# Exploring an antibody interface with a CheY response receiver

The target is a bacterial response receiver, CheY, associated with methyl-accepting chemotaxis proteins of classes 40H and 40+24H. The site spans helices, strands and loops, mixing hydrophobic side chains with many acidic ones.

Target sequence: MDVRVMLVDDEAMVRAAVEDMFRVKGGAITTAAGGEDCLAQLEAGFRGVILMDVMMPRMNGWATIREIVRRGLYEGNIIIMLTGIGEPDSQMEGLQEYVSDFLAKPIDPRQLYEAVQHYRLLLAEEAAPHV

Starting antibody Fv: VH: QVQLVQSGAEVKKPGSSVKVSCKASGYTGRFDQIHWVRQAPGQGLEWIGYIIIRVGRTEYNQKFKDKATITADESTNTAYMELSSLRSEDTAVYYCARGPPYFDYWGQGTLVTVSS VL: DIQMTQSPSTLSASVGDRVTITCSASSSVSFVHWYQQKPGKAPKLLIYTTSKLQSGVPARFSGSGSGTEFTLTISSLQPDDFATYYCHQYYPSSTTFGQGTKVEVK

Here is the predicted structure of the unmutated complex.
Amino acid sequence: MDVRVMLVDDEAMVRAAVEDMFRVKGGAITTAAGGEDCLAQLEAGFRGVILMDVMMPRMNGWATIREIVRRGLYEGNIIIMLTGIGEPDSQMEGLQEYVSDFLAKPIDPRQLYEAVQHYRLLLAEEAAPHV
Amino acid sequence: QVQLVQSGAEVKKPGSSVKVSCKASGYTGRFDQIHWVRQAPGQGLEWIGYIIIRVGRTEYNQKFKDKATITADESTNTAYMELSSLRSEDTAVYYCARGPPYFDYWGQGTLVTVSS
Amino acid sequence: DIQMTQSPSTLSASVGDRVTITCSASSSVSFVHWYQQKPGKAPKLLIYTTSKLQSGVPARFSGSGSGTEFTLTISSLQPDDFATYYCHQYYPSSTTFGQGTKVEVK
């Protein structure tokens, strides 16, 4: 089963670099330019592994997760936060259960790919009947 | 609040086995991992492995792959670790802990003593 | 597997001292987490994702670092801080602790 991946990041160069990284490995990802774009794609049916940047204008990563939960869009997804060392996380209160992992910025391609593949496997296993 | 409650201390003879439980209560995330960590007397922390209760997936430290078997019961939200072919070197406190990516909640520990 | 090496293994200090504990990884890691353990007790999370204080942890604790080198600092040691400290790294396929640093009364 080919579990999809979305990167939510407001920086076009970051989105392009991550897209290239996955293309080299023979895969592809979807990108969202911010929280509102992420929500629109979830409402249109995207489910999969979501790489969520914390610092985004207008709607940051934590605010986006809060809206995902409020709208009932969380089920079927795994959320991994992309955070810089020293970034504030005071807005994380009450959202800890919806975040499966954290990855450091600047993004290490090997660490990113390994984490994504792990969580893709978990989503595939959750969807499959157990024998 | 999340709590991890472990089964009580065990005294075992060499060659026997023991099964330690770790019951999670309170809210746990959909893919939370229950990790097992060993601490021999006077020694540091040593990771054994984990289970993701929701899907039954396990990972093991290679050192413990033939010593420990980690299982779970999703209906009771309980993880188990069975240690086989016990030897005196297996005497330790065994903790369970919740992650990922860090261990914010720990069980109280279960002392397993292996003596003749 | 990534090895985590702490320095020093044992540290003698007095109340009021600034204490620094280092953790070196055998290859680059995203984050390091720090735990405090007192005798007969389970470890307690102090710092997660390298620099963030867990709820209820005093502000005298701080963490920093990146790549392969990380530090835990206690700005002014208090009597409650005599304990053993562990660094920790997590990946889904491999997770490891440092060997520990015991901070004891000088």
């Amino acid at each position: 089963m080919d579990v999809r991946v979305m990167l939510v990041d407001d920086e076009a160069m970051v989105r392009a670099a991550v897209e290239d990284m996955f293309r080299v490995k023979g895969g592809a990802i979807t990108t969202a330019a911010g929280g509102e774009d992420c929500l629109a794609q979830l409402e249109a049916g995207f489910r999969g592994v979501i790489l969520m940047d914390v610092m985004m204008p207008r709607m940051n990563g934590w605010a986006t997760i809060r809206e995902i939960v409020r709208r009932g869009l969380y089920e079927g997804n795994i959320i991994i936060m992309l955070t810089g060392i020293g970034e504030p996380d005071s807005q994380m209160e009450g959202l800890q259960e919806y975040v499966s992992d954290f990855l450091a910025k600047p993004i290490d391609p090997r660490q990113l790919y390994e984490a994504v593949q792990h969580y893709r496997l978990l989503l595939a296993e959750e969807a499959a009947p157990h024998v | 609040q999340v709590q991890l409650v472990q089964s009580g201390a065990e005294v075992k003879k060499p060659g026997s086995s023991v099964k330690v439980s770790c019951k999670a209560s309170g809210y746990t995330g959909r893919f939370d991992q229950i990790h097992w960590v060993r601490q021999a007397p006077g020694q540091g922390l040593e990771w054994i492995g984990y289970i993701i209760i929701r899907v039954g997936r396990t990972e093991y430290n290679q050192k413990f792959k033939d010593k420990a078997t980690i299982t779970a019961d999703e209906s009771t939200n309980t993880a188990y670790m069975e240690l086989s072919s016990l030897r005196s070197e297996d005497t330790a406190v065994y903790y369970c802990a919740r992650g990922p990516p860090y261990f914010d909640y720990w069980g109280q520990g279960t002392l397993v003593t292996v003596s003749s | 597997d990534i090895q985590m090496t702490q320095s020093p293994s044992t540290l003698s200090a007095s109340v009021g001292d600034r204490v620094t504990i280092t953790c070196s990884a055998s290859s680059s890691v995203s984050f390091v987490h720090w735990y405090q353990q007192k005798p007969g007790k389970a470890p307690k999370l102090l710092i997660y994702t390298t620099s963030k204080l867990q709820s209820g942890v005093p502000a005298r604790f701080s963490g920093s670092g990146s790549g392969t080198e990380f530090t835990l600092t206690i700005s002014s040691l208090q009597p409650d801080d005599f304990a053993t400290y562990y660094c920790h790294q997590y990946y889904p396929s491999s997770t490891t602790f440092g060997q520990g640093t015991k901070v004891e009364v000088k």

Residues are numbered sequentially along each chain. All structures and binding effects here are computed rather than measured, so they may be mistaken. Each mutant is compared with the parent sequence, meaning the best design up to that point.

## 1. What does light-chain K52Y do?

K52Y leaves predicted affinity about the same. The lysine hydrogen-bonds to the backbone of target E87 and rests against target D89. Tyrosine does both and adds a hydrogen bond to target T83, with no evident benefit. The parent sequence keeps its lysine.

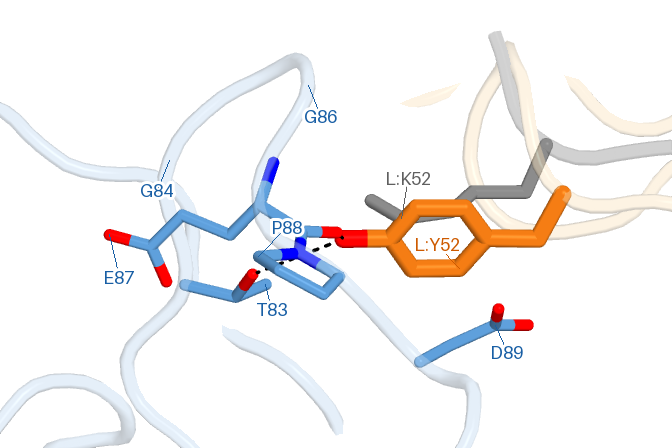
Light-chain K52Y, with the old side chain in gray, the new one in orange, and target residues including T83, E87 and D89 in blue. Each close-up shows one of several predicted models, with close polar atoms joined by dashes; only those that persist from model to model count as bonds in the text.

## 2. What happens when heavy-chain P101A joins light-chain S30N?

The P101A/S30N mutant is predicted to bind more tightly, and both mutations are carried forward. Light-chain S30 hydrogen-bonds to target Q111, whereas asparagine bonds to the backbone of target F102 and A104 and lies against L103 between them. An amide can both donate and accept hydrogen bonds, which suits exposed strand backbone.

In the heavy chain, the proline sits against target F102, while alanine only grazes target D101 and F102. This mutant alone cannot show which mutation helps.

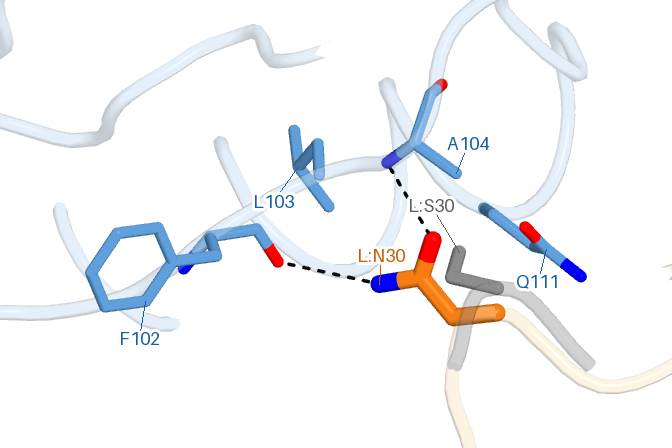
Light-chain S30N beside target F102, L103, A104 and Q111.

## 3. What if light-chain N30S restores the serine?

Predicted binding is weaker with N30S. The antibody adopts a different pose, in which serine bonds to the backbone of target G86 and the asparagine's strand contacts are gone. Since heavy-chain A101 is still present, this comparison isolates a benefit of the asparagine, which stays.

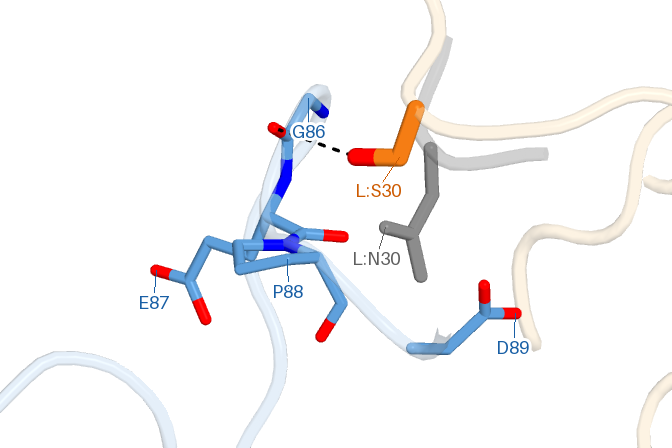
Light-chain N30S near target G86 through D89, with the old binder laid onto the new pose.

## 4. How does light-chain Y91S fare?

Predicted affinity increases with Y91S, and it joins the parent sequence. The tyrosine, in CDR-L3, leans on target Q111, while serine makes no lasting target contact. The contacts do not explain the gain, though a smaller residue might let the loop settle more comfortably.

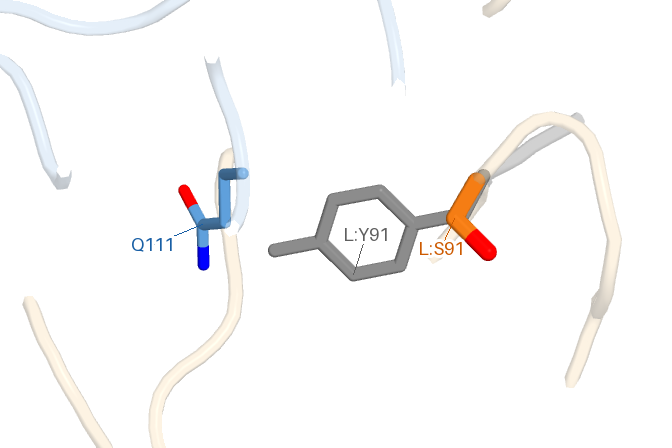
Light-chain Y91S beside target Q111.

## 5. What does light-chain Y48R do in the framework?

Y48R is predicted to weaken binding greatly and is set aside. Tyrosine offers a hydroxyl to target D89 and a ring to target M92. Arginine instead forms a salt bridge with target E93, in a different pose. The new charge pair apparently cannot replace that combination of polar and hydrophobic contact.

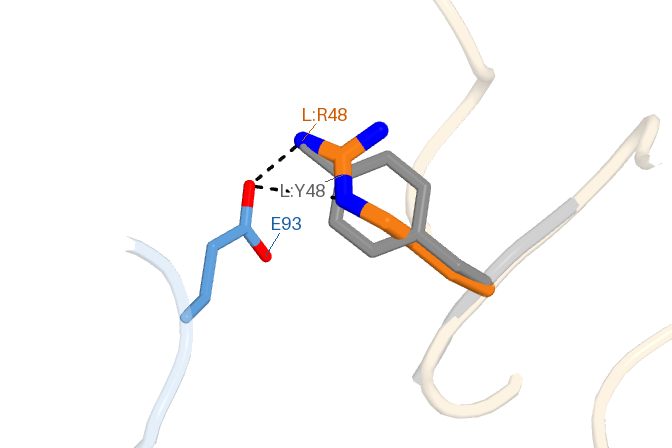
Light-chain Y48R and target E93, with the old binder overlaid on the new pose.

## 6. What follows from heavy-chain Y102L?

The Y102L mutant is predicted to bind far more weakly, so tyrosine stays. Either side chain at this CDR-H3 position touches target F102, but a flat aromatic ring may fit that phenylalanine better than branched leucine does.

Contacts also rearrange elsewhere. Heavy-chain R30 loses hydrogen bonds to target Y74 and N77, for example, while heavy-chain R54 gains a salt bridge to target E75. The cost may therefore not be purely local.

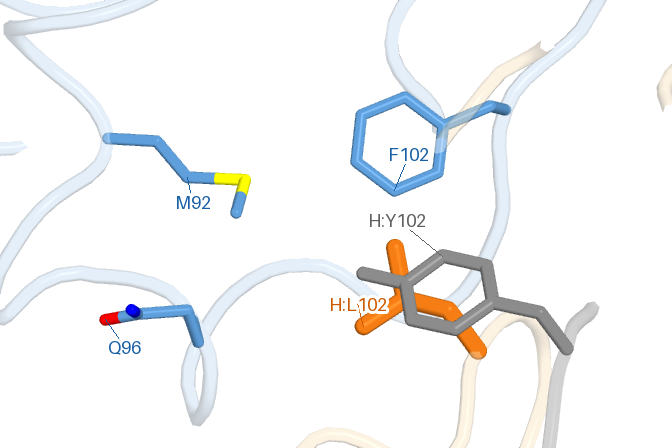
Heavy-chain Y102L among target M92, Q96 and F102.

## 7. How does heavy-chain G29R affect binding?

G29R is predicted to strengthen binding and is carried forward. Glycine in CDR-H1 hardly reaches target E97, whereas arginine lies against it. Positive charge plausibly suits this acidic neighbor, although no salt bridge between them is modelled.

Other changes may contribute. Heavy-chain R30 trades target Y74 for a salt bridge with target E75, heavy-chain F31 reaches target L123, and light-chain P92 meets target E114.

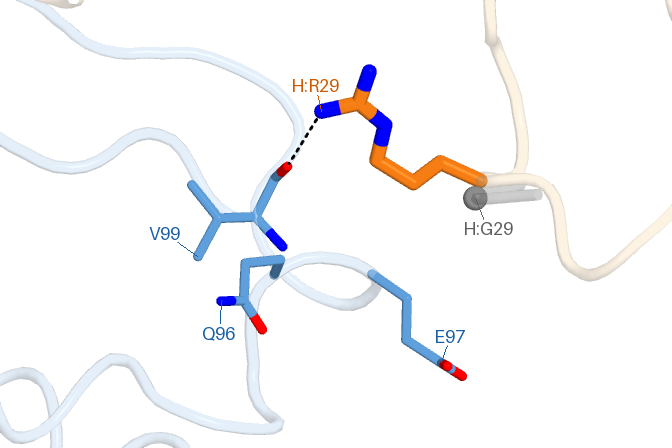
Heavy-chain G29R beside target Q96, E97 and V99.

## 8. What does light-chain Y48R do in this parent sequence?

Predicted affinity decreases with Y48R here too. The pose changes again, and the tyrosine's contacts with target D89 and M92 give way to a salt bridge with target E93. Tyrosine, favored in both backgrounds, is retained.

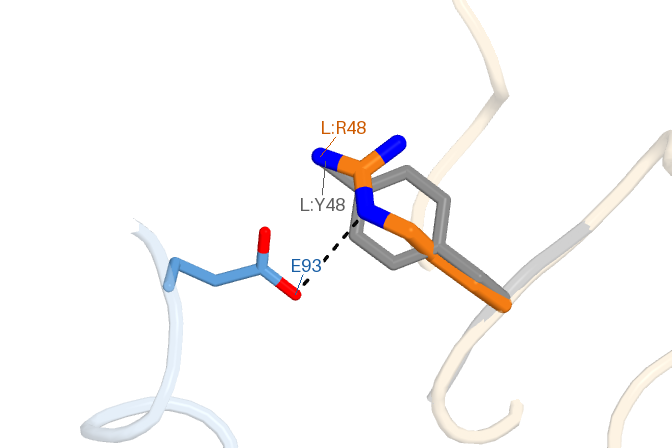
Light-chain Y48R near target E93, with the old binder superimposed on the new pose.

## 9. What comes of heavy-chain R57W?

Predicted binding is much weaker with R57W, and the mutation is dropped. Arginine in CDR-H2 forms a salt bridge with target E125. Tryptophan spreads across target H118, L121, L122 and E125 but has no charge to offer.

The lost salt bridge may outweigh the added surface. The bulky ring may also disturb other contacts, since heavy-chain R30, F31 and R54 each give up an interaction.

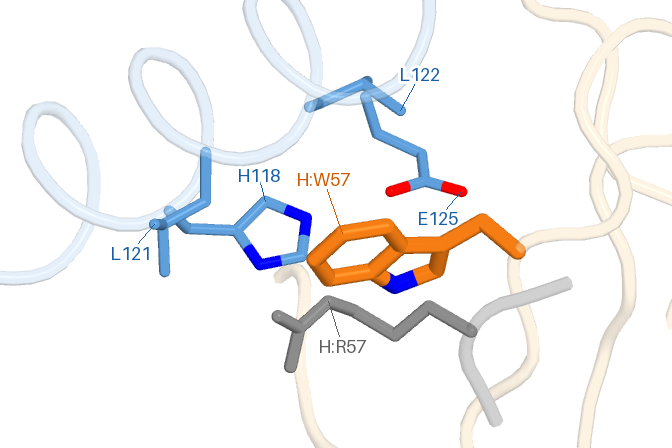
Heavy-chain R57W alongside target H118, L121, L122 and E125.

## 10. How does heavy-chain F31Y/Q33E compare?

F31Y/Q33E is predicted to bind more weakly, so neither mutation is kept. Heavy-chain F31 nestles among target I78, L122, L123 and E126. Tyrosine adds a hydrogen bond to target E126 but loses target L123. Glutamine and glutamate at position 33 both just brush target H118, and light-chain P92 parts from target E114.

A hydroxyl may be unwelcome in this mostly hydrophobic patch, or extra negative charge may suit the acidic site poorly. The two effects cannot be separated here.

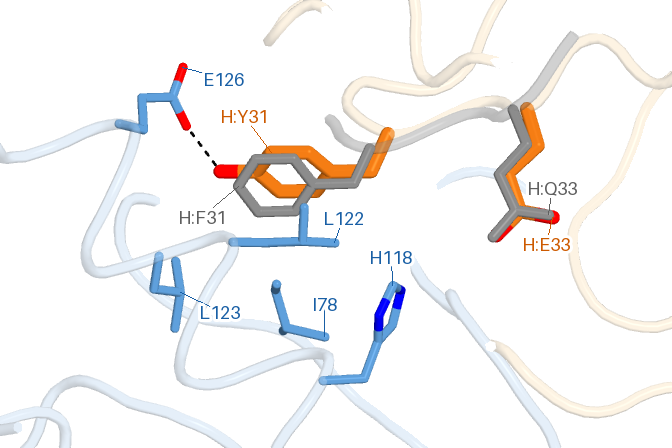
Heavy-chain F31Y/Q33E with target I78, H118, L122, L123 and E126.

## 11. What is the effect of light-chain Y90P?

Predicted affinity decreases sharply with Y90P, which is discarded. The tyrosine only skims target D101, and proline has no stable target contact. However, light-chain N30 loses its backbone hydrogen bonds to target F102 and A104 and bonds to target Q111 instead. The tyrosine may support the surrounding loops, or proline's constrained backbone may distort CDR-L3.

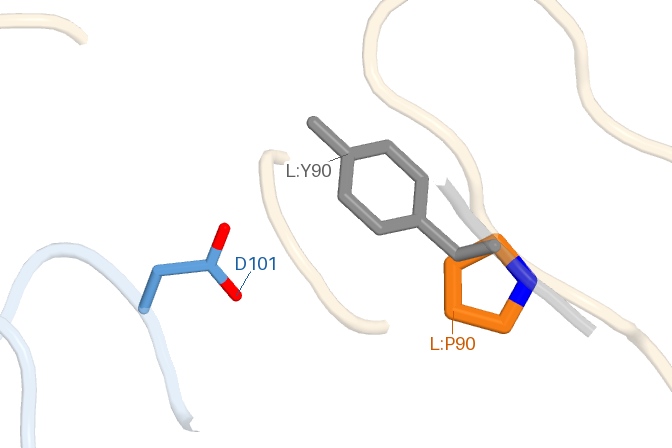
Light-chain Y90P near target D101.

## 12. What does adding a hydroxyl through light-chain F31Y do?

F31Y is predicted to weaken binding substantially, so phenylalanine remains. Its ring fits against target T83, F102, L103 and A104. Tyrosine instead bonds to the backbone of target S90 in a shifted pose. Heavy-chain Y102 also leaves target F102, and light-chain Y48 loses its bond to target D89. The original niche may have no room for a hydroxyl.

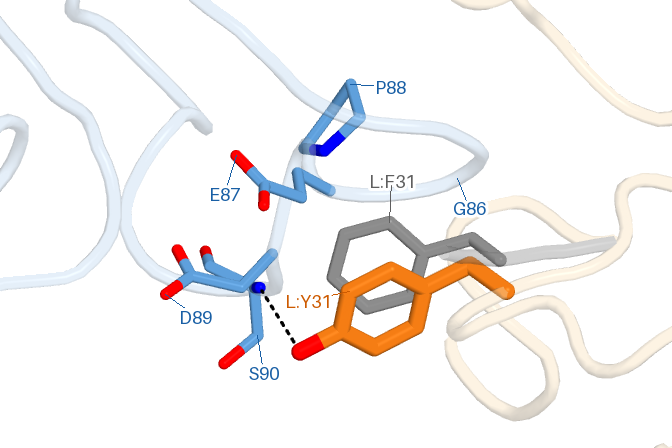
Light-chain F31Y near target G86 through S90, with the old binder laid onto the new pose.

## 13. What if heavy-chain R30N accompanies light-chain S51I?

Predicted binding is weaker for R30N/S51I, and the parent sequence stands. Heavy-chain R30 forms salt bridges with target E75 and E126 and bonds to the backbone of target N77. The shorter, neutral asparagine scarcely reaches target E75.

Light-chain S51I exchanges a hydrogen bond to the backbone of target G86 for nonpolar contact with target I85. Losing the salt bridges is a plausible cause, but either mutation could be responsible.

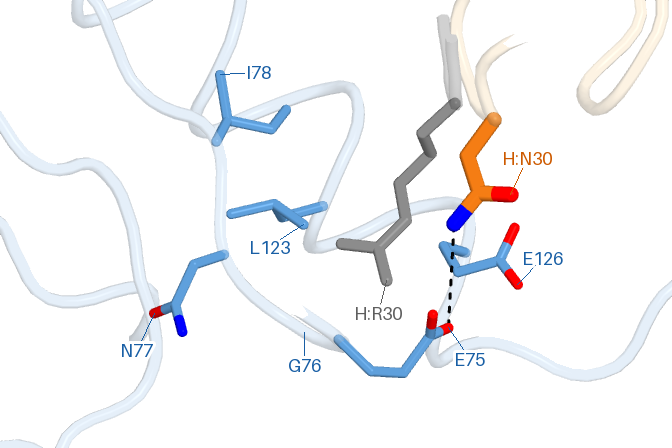
Heavy-chain R30N with target residues including E75, G76, N77 and E126.

## 14. What does heavy-chain P100G change?

The P100G mutant is predicted to bind more weakly and is not kept. Proline makes only glancing contact with target S100 and Y119, and glycine makes none that persists. Light-chain P92 also loses target E114. These small changes explain little, but proline may help by stiffening CDR-H3.

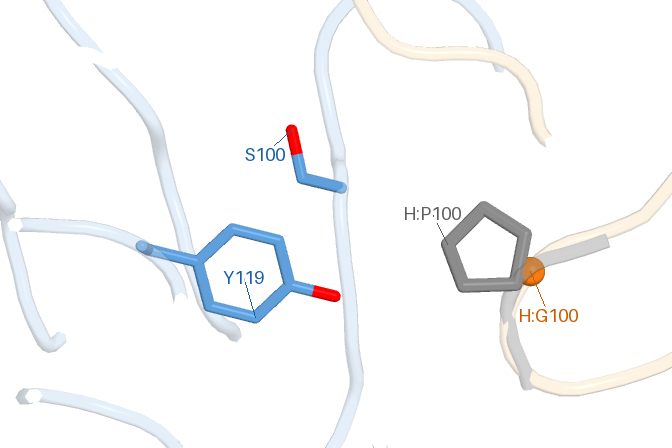
Heavy-chain P100G near target S100 and Y119.

## The resulting design

The best design combines heavy-chain G29R/P101A with light-chain S30N/Y91S. It is predicted to bind far more tightly than the starting antibody, and its interface is modelled with confidence.

Final sequence: VH: QVQLVQSGAEVKKPGSSVKVSCKASGYTRRFDQIHWVRQAPGQGLEWIGYIIIRVGRTEYNQKFKDKATITADESTNTAYMELSSLRSEDTAVYYCARGPAYFDYWGQGTLVTVSS VL: DIQMTQSPSTLSASVGDRVTITCSASSSVNFVHWYQQKPGKAPKLLIYTTSKLQSGVPARFSGSGSGTEFTLTISSLQPDDFATYYCHQYSPSSTTFGQGTKVEVK

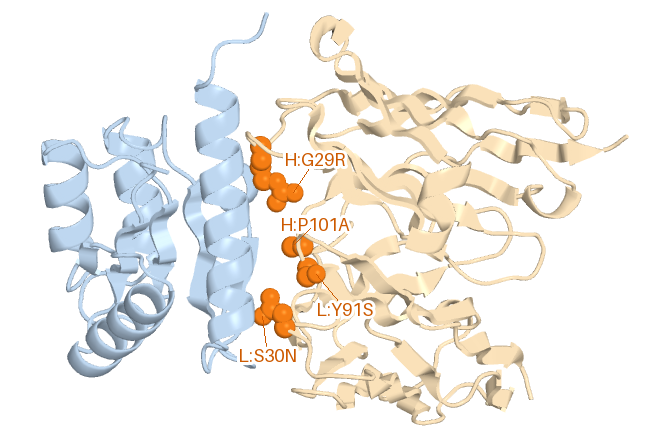
The whole final complex, with the target in pale blue, the binder in pale orange and the mutated side chains as orange spheres.

## What this target wants from a binder

Around target F102 through A104, the predictions favor asparagine at light-chain 30 for backbone hydrogen bonds, along with phenylalanine at light-chain 31 and tyrosine at heavy-chain 102. They also favor light-chain Y48, which serves both target D89 and M92.

Along the target's acidic surface, they favor heavy-chain arginines: R29 beside target E97, R57 paired with target E125, and probably R30 between target E75 and E126. Heavy-chain F31 appears to suit the hydrophobic patch of target I78, L122 and L123, though it and heavy-chain R30 are changed only in double mutants.

Where direct contact is sparse, the predictions prefer a small serine at light-chain 91 and keeping light-chain Y90 and heavy-chain P100. They argue against arginine at light-chain 48, a hydroxyl on light-chain F31, leucine at heavy-chain 102, and trading the charge of heavy-chain R57 for tryptophan's bulk.